# Antibody Fv edits against a bacterial cold-shock protein

The target was a bacterial cold-shock protein: MSQSGTVKFFNEDKGFGFITPDDGGKDVFVHISAVQSSGLPGLQDGQKVRFDTEPDKRGKGPKAVNLTLG

The starting Fv, numbered sequentially along its heavy (H:) and light (L:) chains, was: VH: EVQLVQSGAEVKKPGESLKISCKGSGYTFTDHWIGWVRQMPGKGLEWMGDIVISKDYSTYSEKFKVQVTISADKSISTAYLQWSSLKASDTAMYYCARELSPNPSRARGEYDYWGQGTLVTVSS VL: DIVMTQTPLSLSVTPGQPASISCRSSQSLLSRNGNRLLHWYLQKPGQSPQLLIYKASNRYSGVPDRFSGSGSGTDFTLKISRVEAEDVGVYYCSQGRLSPLTFGQGTKVEIK

Predicted starting complex, target first:
């Protein structure tokens, strides 16, 4: 289920960040592996993205996958 | 003036729980990451983990990730380091430290303010 | 994990003389943004660590200009142009390039 949001921050060296959903939902965790699997070179603060969510294995709430710019 | 004030020294027995605190003041607490650093008696510095205060998201060194919990209470500008069951090998000085950068995407392990340290002694 | 190796581990210096501490990392500390993510701390006896140099060469506010940092890639140096009595303590390098953050073993500086 695709949704849109704005990259709150992305720390390339630590390998993670958060995306703020446009619909005002809770910020969504994103790991660098999902960014790379999506074919993106990285994310930048304030960047508009579309993404899907799936459960995080560590029980930290949903994580972002299948990212596209836009 | 930026300050990090830690809770006082603790003397504990093996198996007991403990939660030590680090209160930040003089800056916007949620803008900066807080890291925790261990120093065993007579030894060097070891990074234990950190927390993105605004997101309550903690990262751990593999050595410590099952042994401690890093958390925060934003309403009182306080970060915590917590053990559910202390061991004698946990005897050490524990420091909290603030990331220099107020931008979470640029936190690079640059600790500009440090707490005074909390000495934890665990002995039978 | 990035291993940080300091040399020497102990240094005895005559007041007013220069001192140099080396820090070598097992991997490059250069970020994609061109920052060298190597930092230097001083822990004076009985005190918390204090930041001296960040990003290899940037002197933190209030740090005397006799302290300077240099280096790139995997090899970094902290120099004290004229050692003073207040400079005694243990110096640590650290890296912020990759998690987990890691420190060198420390270099104890004493006045002889």
């Amino acid at each position: 289920m695709s949704q849109s949001g704005t990259v709150k921050f992305f720390n390339e060296d630590k390998g993670f960040g958060f995306i703020t959903p446009d619909d005002g939902g809770k910020d969504v965790f994103v790991h660098i592996s999902a960014v790379q699997s999506s074919g993106l070179p990285g994310l930048q603060d304030g960047q508009k993205v579309r993404f899907d969510t799936e459960p995080d294995k560590r029980g930290k709430g949903p994580k972002a996958v299948n990212l596209t710019l836009g | 003036e930026v300050q990090l004030v830690q809770s006082g020294a603790e003397v504990k027995k093996p198996g007991e729980s403990l939660k030590i605190s680090c209160k930040g003041s003089g800056y916007t607490f949620t803008d900066h990451w807080i890291g925790w650093v261990r120093q065993m008696p007579g030894k060097g510095l070891e990074w234990m983990g950190d927390i993105v205060i605004s997101k309550d998201y903690s990262t751990y060194s593999e050595k410590f990730k099952v042994q401690v919990t890093i958390s925060a209470d934003k309403s009182i500008s306080t970060a915590y380091l917590q053990w559910s069951s202390l061991k004698a090998s946990d005897t050490a000085m524990y420091y909290c430290a603030r990331e220099l950068s107020p931008n979470p995407s640029r936190a690079r392990g640059e600790y500009d303010y440090w707490g005074q340290g909390t000495l934890v002694t665990v002995s039978s | 994990d990035i291993v940080m190796t300091q040399t020497p581990l102990s240094l005895s210096v005559t007041p007013g003389q220069p001192a140099s501490i080396s820090c070598r990392s097992s991997q490059s500390l250069l970020s994609r943004n061109g920052n060298r993510l190597l930092h230097w701390y001083l822990q004076k006896p009985g005190q918390s660590p204090q930041l001296l140099i960040y990003k290899a060469s940037n002197r933190y506010s209030g740090v005397p200009d006799r302290f300077s940092g240099s280096g790139s890639g995997t090899d970094f140096t902290l120099k004290i142009s004229r050692v003073e009595a207040e400079d005694v303590g243990v110096y640590y390098c650290s890296q912020g390039r990759l998690s987990p953050l890691t420190f060198g073993q420390g270099t104890k500086v004493e006045i002889k």

All structures and effects on binding were computed with a model rather than measured.

## CDR-H3 and the target's N11–K14 loop

The first mutant carried H:R108H. The arginine had hydrogen-bonded to target N11 and formed a salt bridge with D13 (target residues carry no prefix). The mutant was predicted to be strongly affinity-enhancing and became the parent. Histidine hydrogen-bonded to D13 and rested against it, suggesting that a compact polar ring fitted this loop better than a long cation. Elsewhere, L:R32 gained packing against P41, H:K55 no longer sat near the like-charged K8, and H:S105 lost contact with F9.

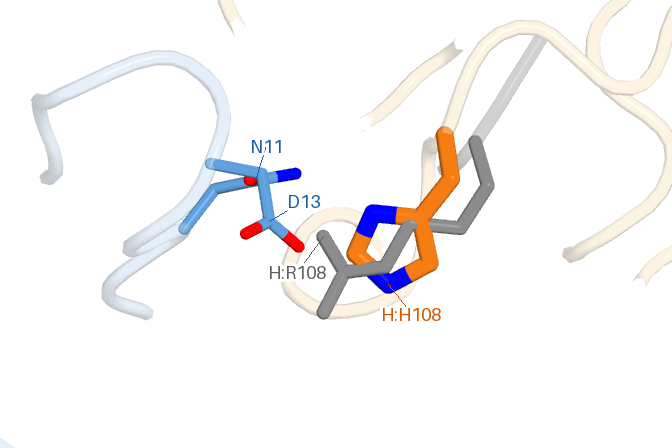
H:R108H is shown with N11 and D13, with the old side chain gray, the new one orange and target residues blue. Dashes in these pictures mark polar contacts in a single prediction; the text goes by what most predictions agree on, which may be fewer bonds.

## CDR-H2 and the aromatic face

H:Y57F removed the hydroxyl from a ring that lay against the strand residues F16, F18 and F29. In the model, the edit appeared to leave the Fv worse at binding, and it was dropped. Phenylalanine kept those aromatic contacts, although L:R32 lost its packing against P41. The hydroxyl may have helped position the ring, but the local contacts did not explain the decline.

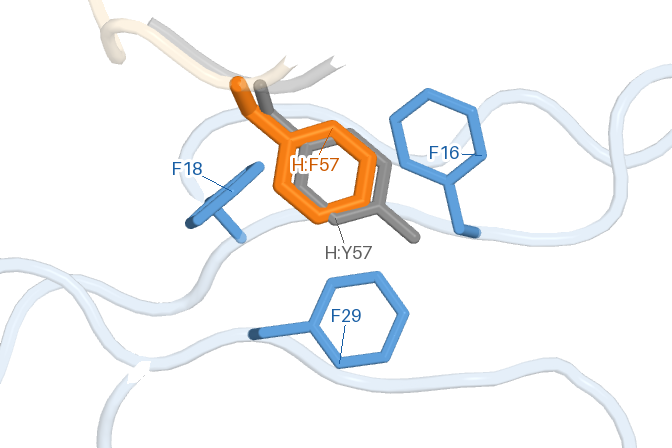
H:Y57F is shown with target F16, F18 and F29.

## The light chain and target E12–K14

L:R97G removed a CDR-L3 side chain that formed a salt bridge with D13. Under this edit, predicted binding was worse, so the parent stayed. Glycine only grazed D13, and the packing of L:R32 against P41 disappeared. Losing the charge pair was a plausible cause, as was added loop flexibility.

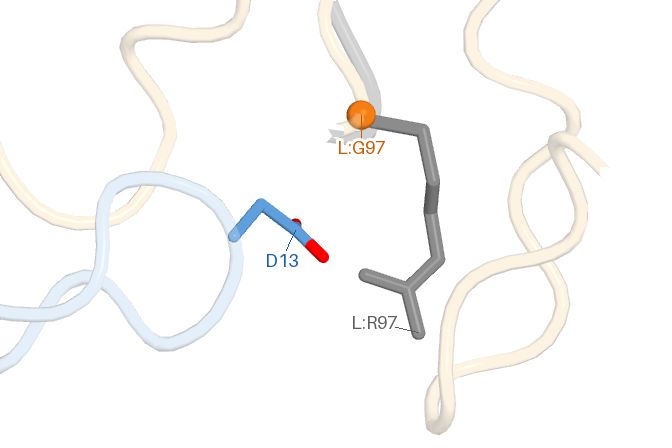
L:R97G is shown with target D13.

L:L101V shortened a CDR-L3 leucine that had only brushed K14. The model suggested that this greatly hindered recognition, and leucine was retained. The mutant could not be placed reliably on the target. So faint a contact hardly explained the loss; perhaps valine's branching next to the backbone disturbed the loop.

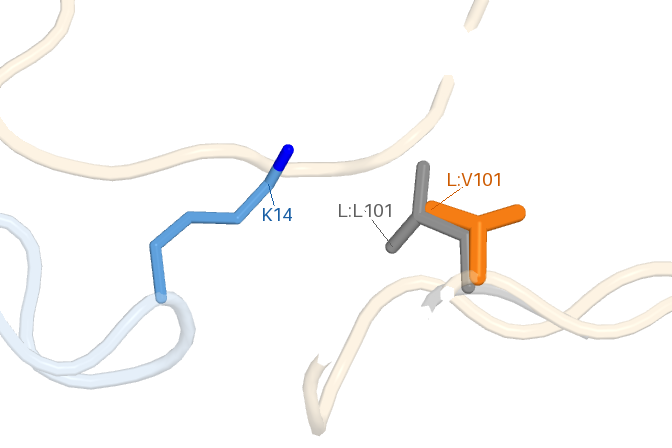
L:L101V is overlaid on the parent's pose, with target K14.

L:L101Q replaced the same leucine, at the fringe of K14, with a polar amide. This mutant was predicted to be roughly affinity-preserving and was not adopted. Glutamine touched K14 just as lightly. Like leucine, it is longer than valine and unbranched at the beta carbon, so shape probably mattered more here than hydrophobicity.

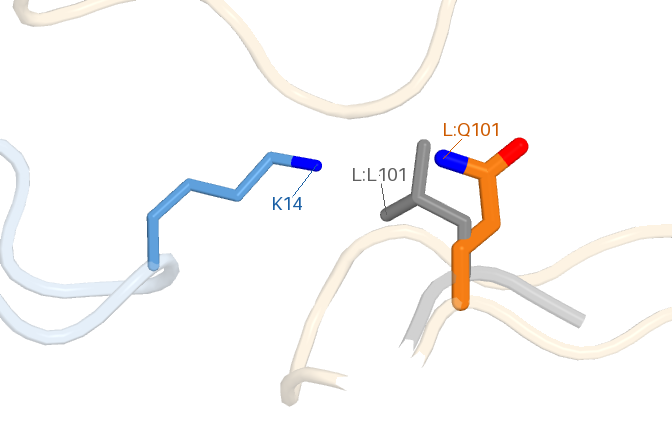
L:L101Q is shown with target K14.

L:R32K changed a CDR-L1 arginine that lay against E12 and P41, forming a salt bridge with the former and a hydrogen bond to the latter's backbone. In the model, the edit left the Fv far worse at binding, and it was discarded. No dependable binding geometry emerged. Positive charge alone seemed insufficient, perhaps because arginine's broad guanidinium group can span partners that lysine's amine cannot.

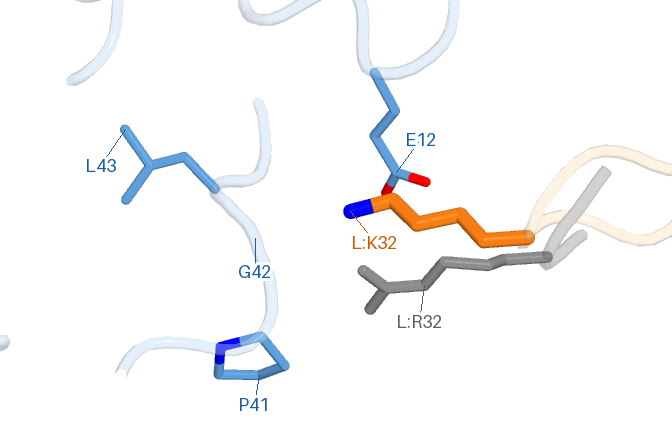
L:R32K is overlaid on the parent's pose, with target E12, P41, G42 and L43.

## The CDR3 loops near target F9, D13 and D45

H:N103E put an acid in CDR-H3 where asparagine had lightly touched D45. Under this edit, computed binding was far worse, and the parent stood. Glutamate found no stable partner. Packing was lost between H:H108 and D13 and between L:R32 and P41, as was the L:R97 salt bridge, while H:K55 came up against K8. Repulsion from D45 may have shifted the whole interface.

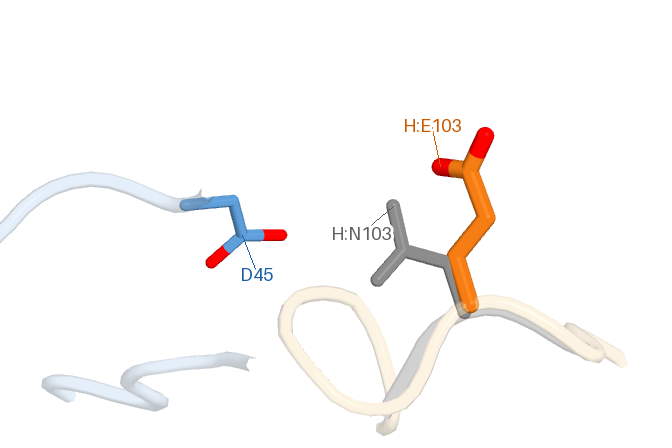
H:N103E is shown with target D45.

L:G96K added a long cationic side chain at a CDR-L3 glycine that scarcely reached D13. The model suggested that this severely hindered recognition, so glycine stayed. The complex had no reliable predicted arrangement. Crowding or repulsion from nearby K14 could have been responsible.

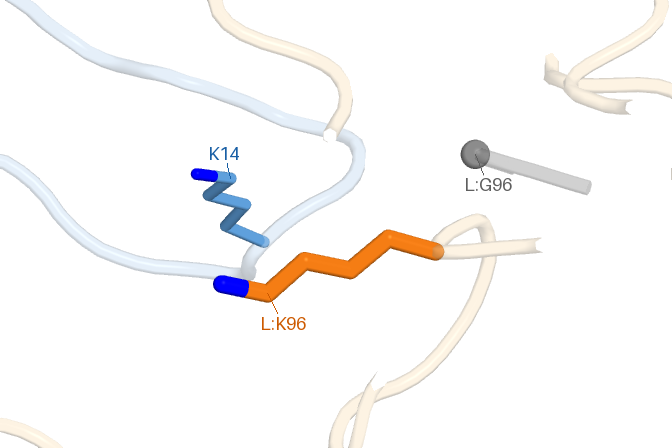
L:G96K is shown with target K14.

H:P104W replaced a CDR-H3 proline that sat against F9 and hydrogen-bonded through its backbone to N11. The mutant was predicted to be sharply affinity-lowering and was set aside. Its position on the target was uncertain. Proline probably held the loop in a shape suited to both contacts, which a bulky indole on a freer backbone might not preserve.

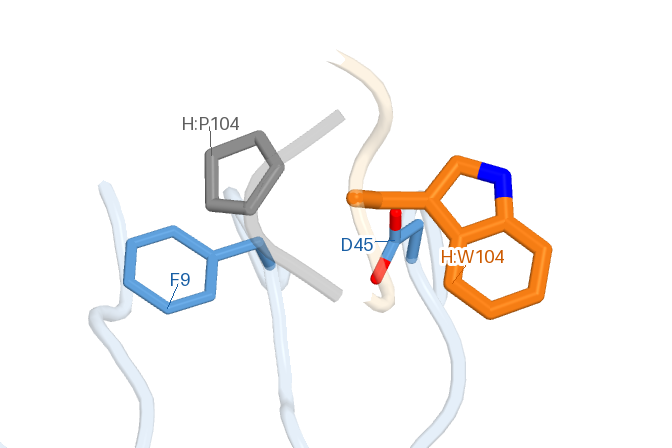
H:P104W is overlaid on the parent's pose, with target F9 and D45.

H:S105L exchanged the neighboring serine, hydrogen-bonded to D45, for a hydrophobic residue. In the model, the Fv appeared far worse at binding, and the edit was not kept. No convincing bound structure was found. Leucine lacked the hydroxyl and was probably too large for this polar site.

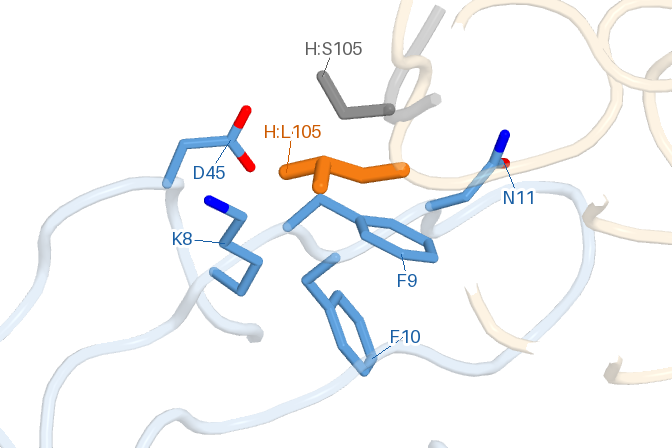
H:S105L is overlaid on the parent's pose, with target K8, F9, F10, N11 and D45.

## The heavy chain near target K8, D27 and D45

H:K55E reversed the charge of a CDR-H2 lysine that contacted F18 and D27 and formed a salt bridge with the latter. Under this edit, predicted binding was better, and the mutant, still carrying H:R108H, became the parent. Glutamate stayed against F18 and D27 and formed a salt bridge with K8. That pairing apparently outweighed the nearby negative charge of D27, along with the loss of L:R32 packing against P41 and of the L:R97 bridge to D13.

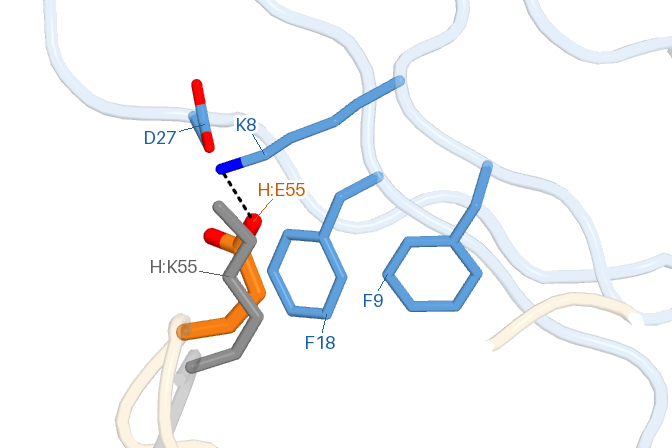
H:K55E is shown with target K8, F9, F18 and D27.

H:S105D altered a serine that, in the new parent, hydrogen-bonded to D45, to the F10 backbone and, through its own backbone, to N11. The model suggested that the edit hindered recognition, and serine was kept. Aspartate preserved the bonds to F10 and N11 but faced D45 with a like charge. Trading a hydrogen bond for repulsion was the likely cost.

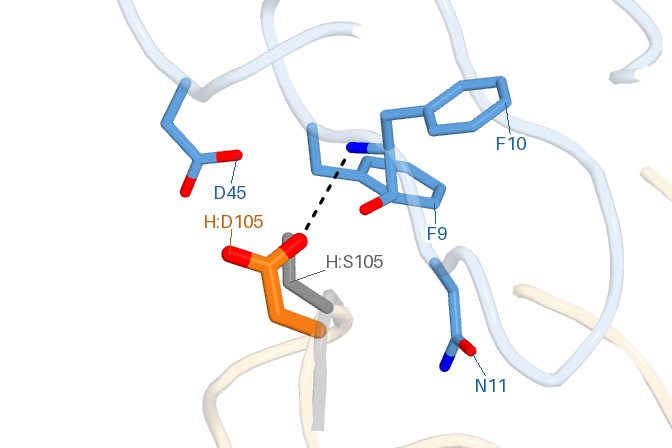
H:S105D is shown with target F9, F10, N11 and D45.

H:E55Y put an aromatic ring in place of the glutamate that paired with K8 and touched F18 and D27. This mutant was predicted to be affinity-lowering and was dropped. Tyrosine lay against F9, F18 and D27 and hydrogen-bonded to D27. H:S105 gained contact with F9 but lost its bond to F10; at D13, the L:R97 bridge returned while L:L37 packing disappeared. The added contacts apparently did not compensate for these losses and the missing K8 salt bridge.

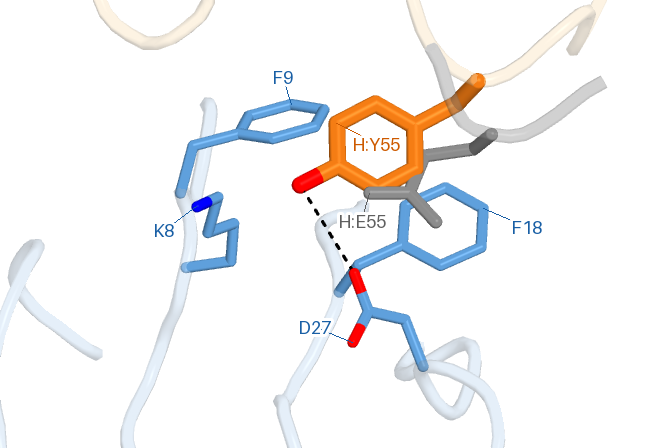
H:E55Y is shown with target K8, F9, F18 and D27.

H:S105H introduced an imidazole where serine bonded to F10, N11 and D45. In the model, this left the Fv worse at binding, so the parent remained. Histidine leaned against D45 but made none of those hydrogen bonds. Although polar, it was probably too large to reproduce serine's geometry.

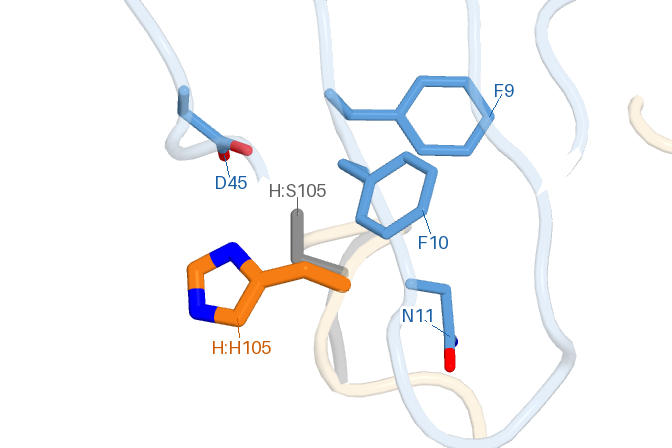
H:S105H is shown with target F9, F10, N11 and D45.

H:S105V placed a small nonpolar side chain in the same network with F10, N11 and D45. Under this edit, modelled binding was worse, and serine again stayed. Valine only skimmed those residues and F9, and L:L37 lost contact with D13. Together, the mutants at this position suggested a need for both small size and a neutral hydroxyl.

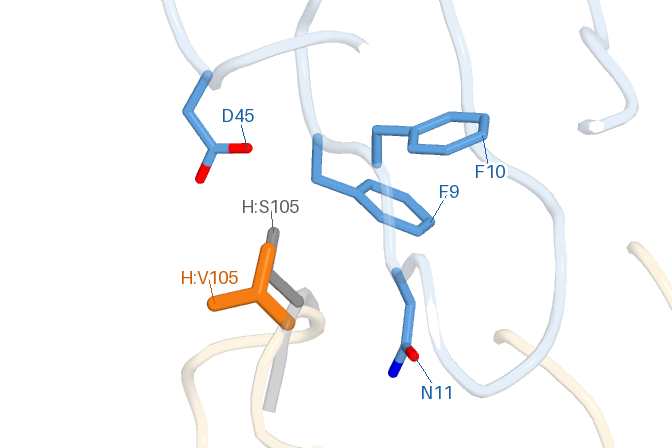
H:S105V is shown with target F9, F10, N11 and D45.

## The CDR-L3 rim

L:G96A added a methyl group to a glycine that had no persistent target contact in this parent. The model suggested that recognition was essentially unaffected, and the edit was not carried forward. Alanine made no lasting contact either. The position seemed to have room for a methyl, although lysine had fared badly in the earlier parent.

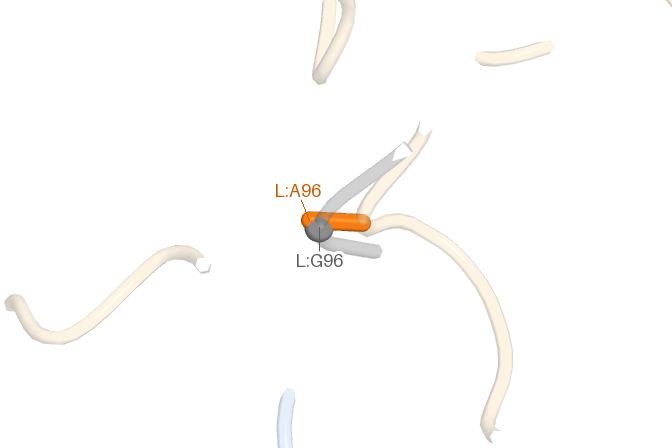
L:G96A is shown with no target residue close enough to draw.

## The interface as a whole

The best design combined H:R108H and H:K55E. It was predicted to bind far better than the starting Fv, with moderate confidence in the modelled interface.

Its sequence was: VH: EVQLVQSGAEVKKPGESLKISCKGSGYTFTDHWIGWVRQMPGKGLEWMGDIVISEDYSTYSEKFKVQVTISADKSISTAYLQWSSLKASDTAMYYCARELSPNPSRAHGEYDYWGQGTLVTVSS VL: DIVMTQTPLSLSVTPGQPASISCRSSQSLLSRNGNRLLHWYLQKPGQSPQLLIYKASNRYSGVPDRFSGSGSGTDFTLKISRVEAEDVGVYYCSQGRLSPLTFGQGTKVEIK

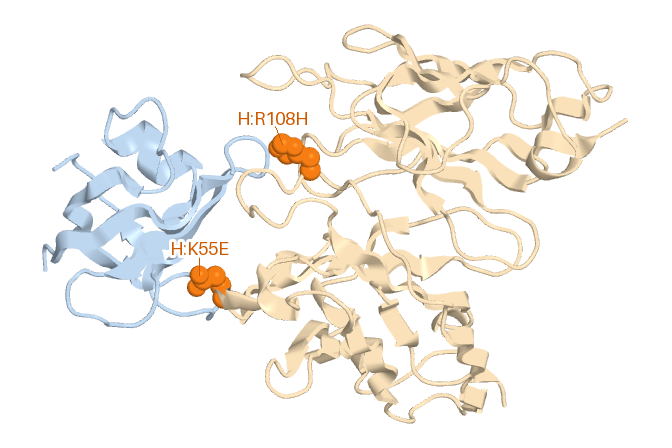
The final complex is shown with the target pale blue, the binder pale orange and the side chains from H:R108H and H:K55E as orange spheres.

The predictions favored hydrophobic cover for the target's aromatic strands. H:W33, H:V52, H:Y57 and H:P104 together covered F9, F16, F18 and F29, although the first two were never varied. Tyrosine was preferred to phenylalanine at H:57, and in the final model it also hydrogen-bonded to R58.

Around that face, the predictions favored closely fitted polar groups: glutamate at H:55 for K8, histidine at H:108 for D13, and serine at H:105 for D45 and the F10 backbone. The backbones of H:P104, H:S105 and H:A107 engaged N11, while L:L37 rested against D13. Arginines at L:32 and L:97 were preferred when tested, though neither was among the final design's main contacts.

The predictions disfavored acids near D45 at H:103 or H:105, larger residues at H:104 or H:105, tyrosine at H:55, lysine at L:96 and valine at L:101.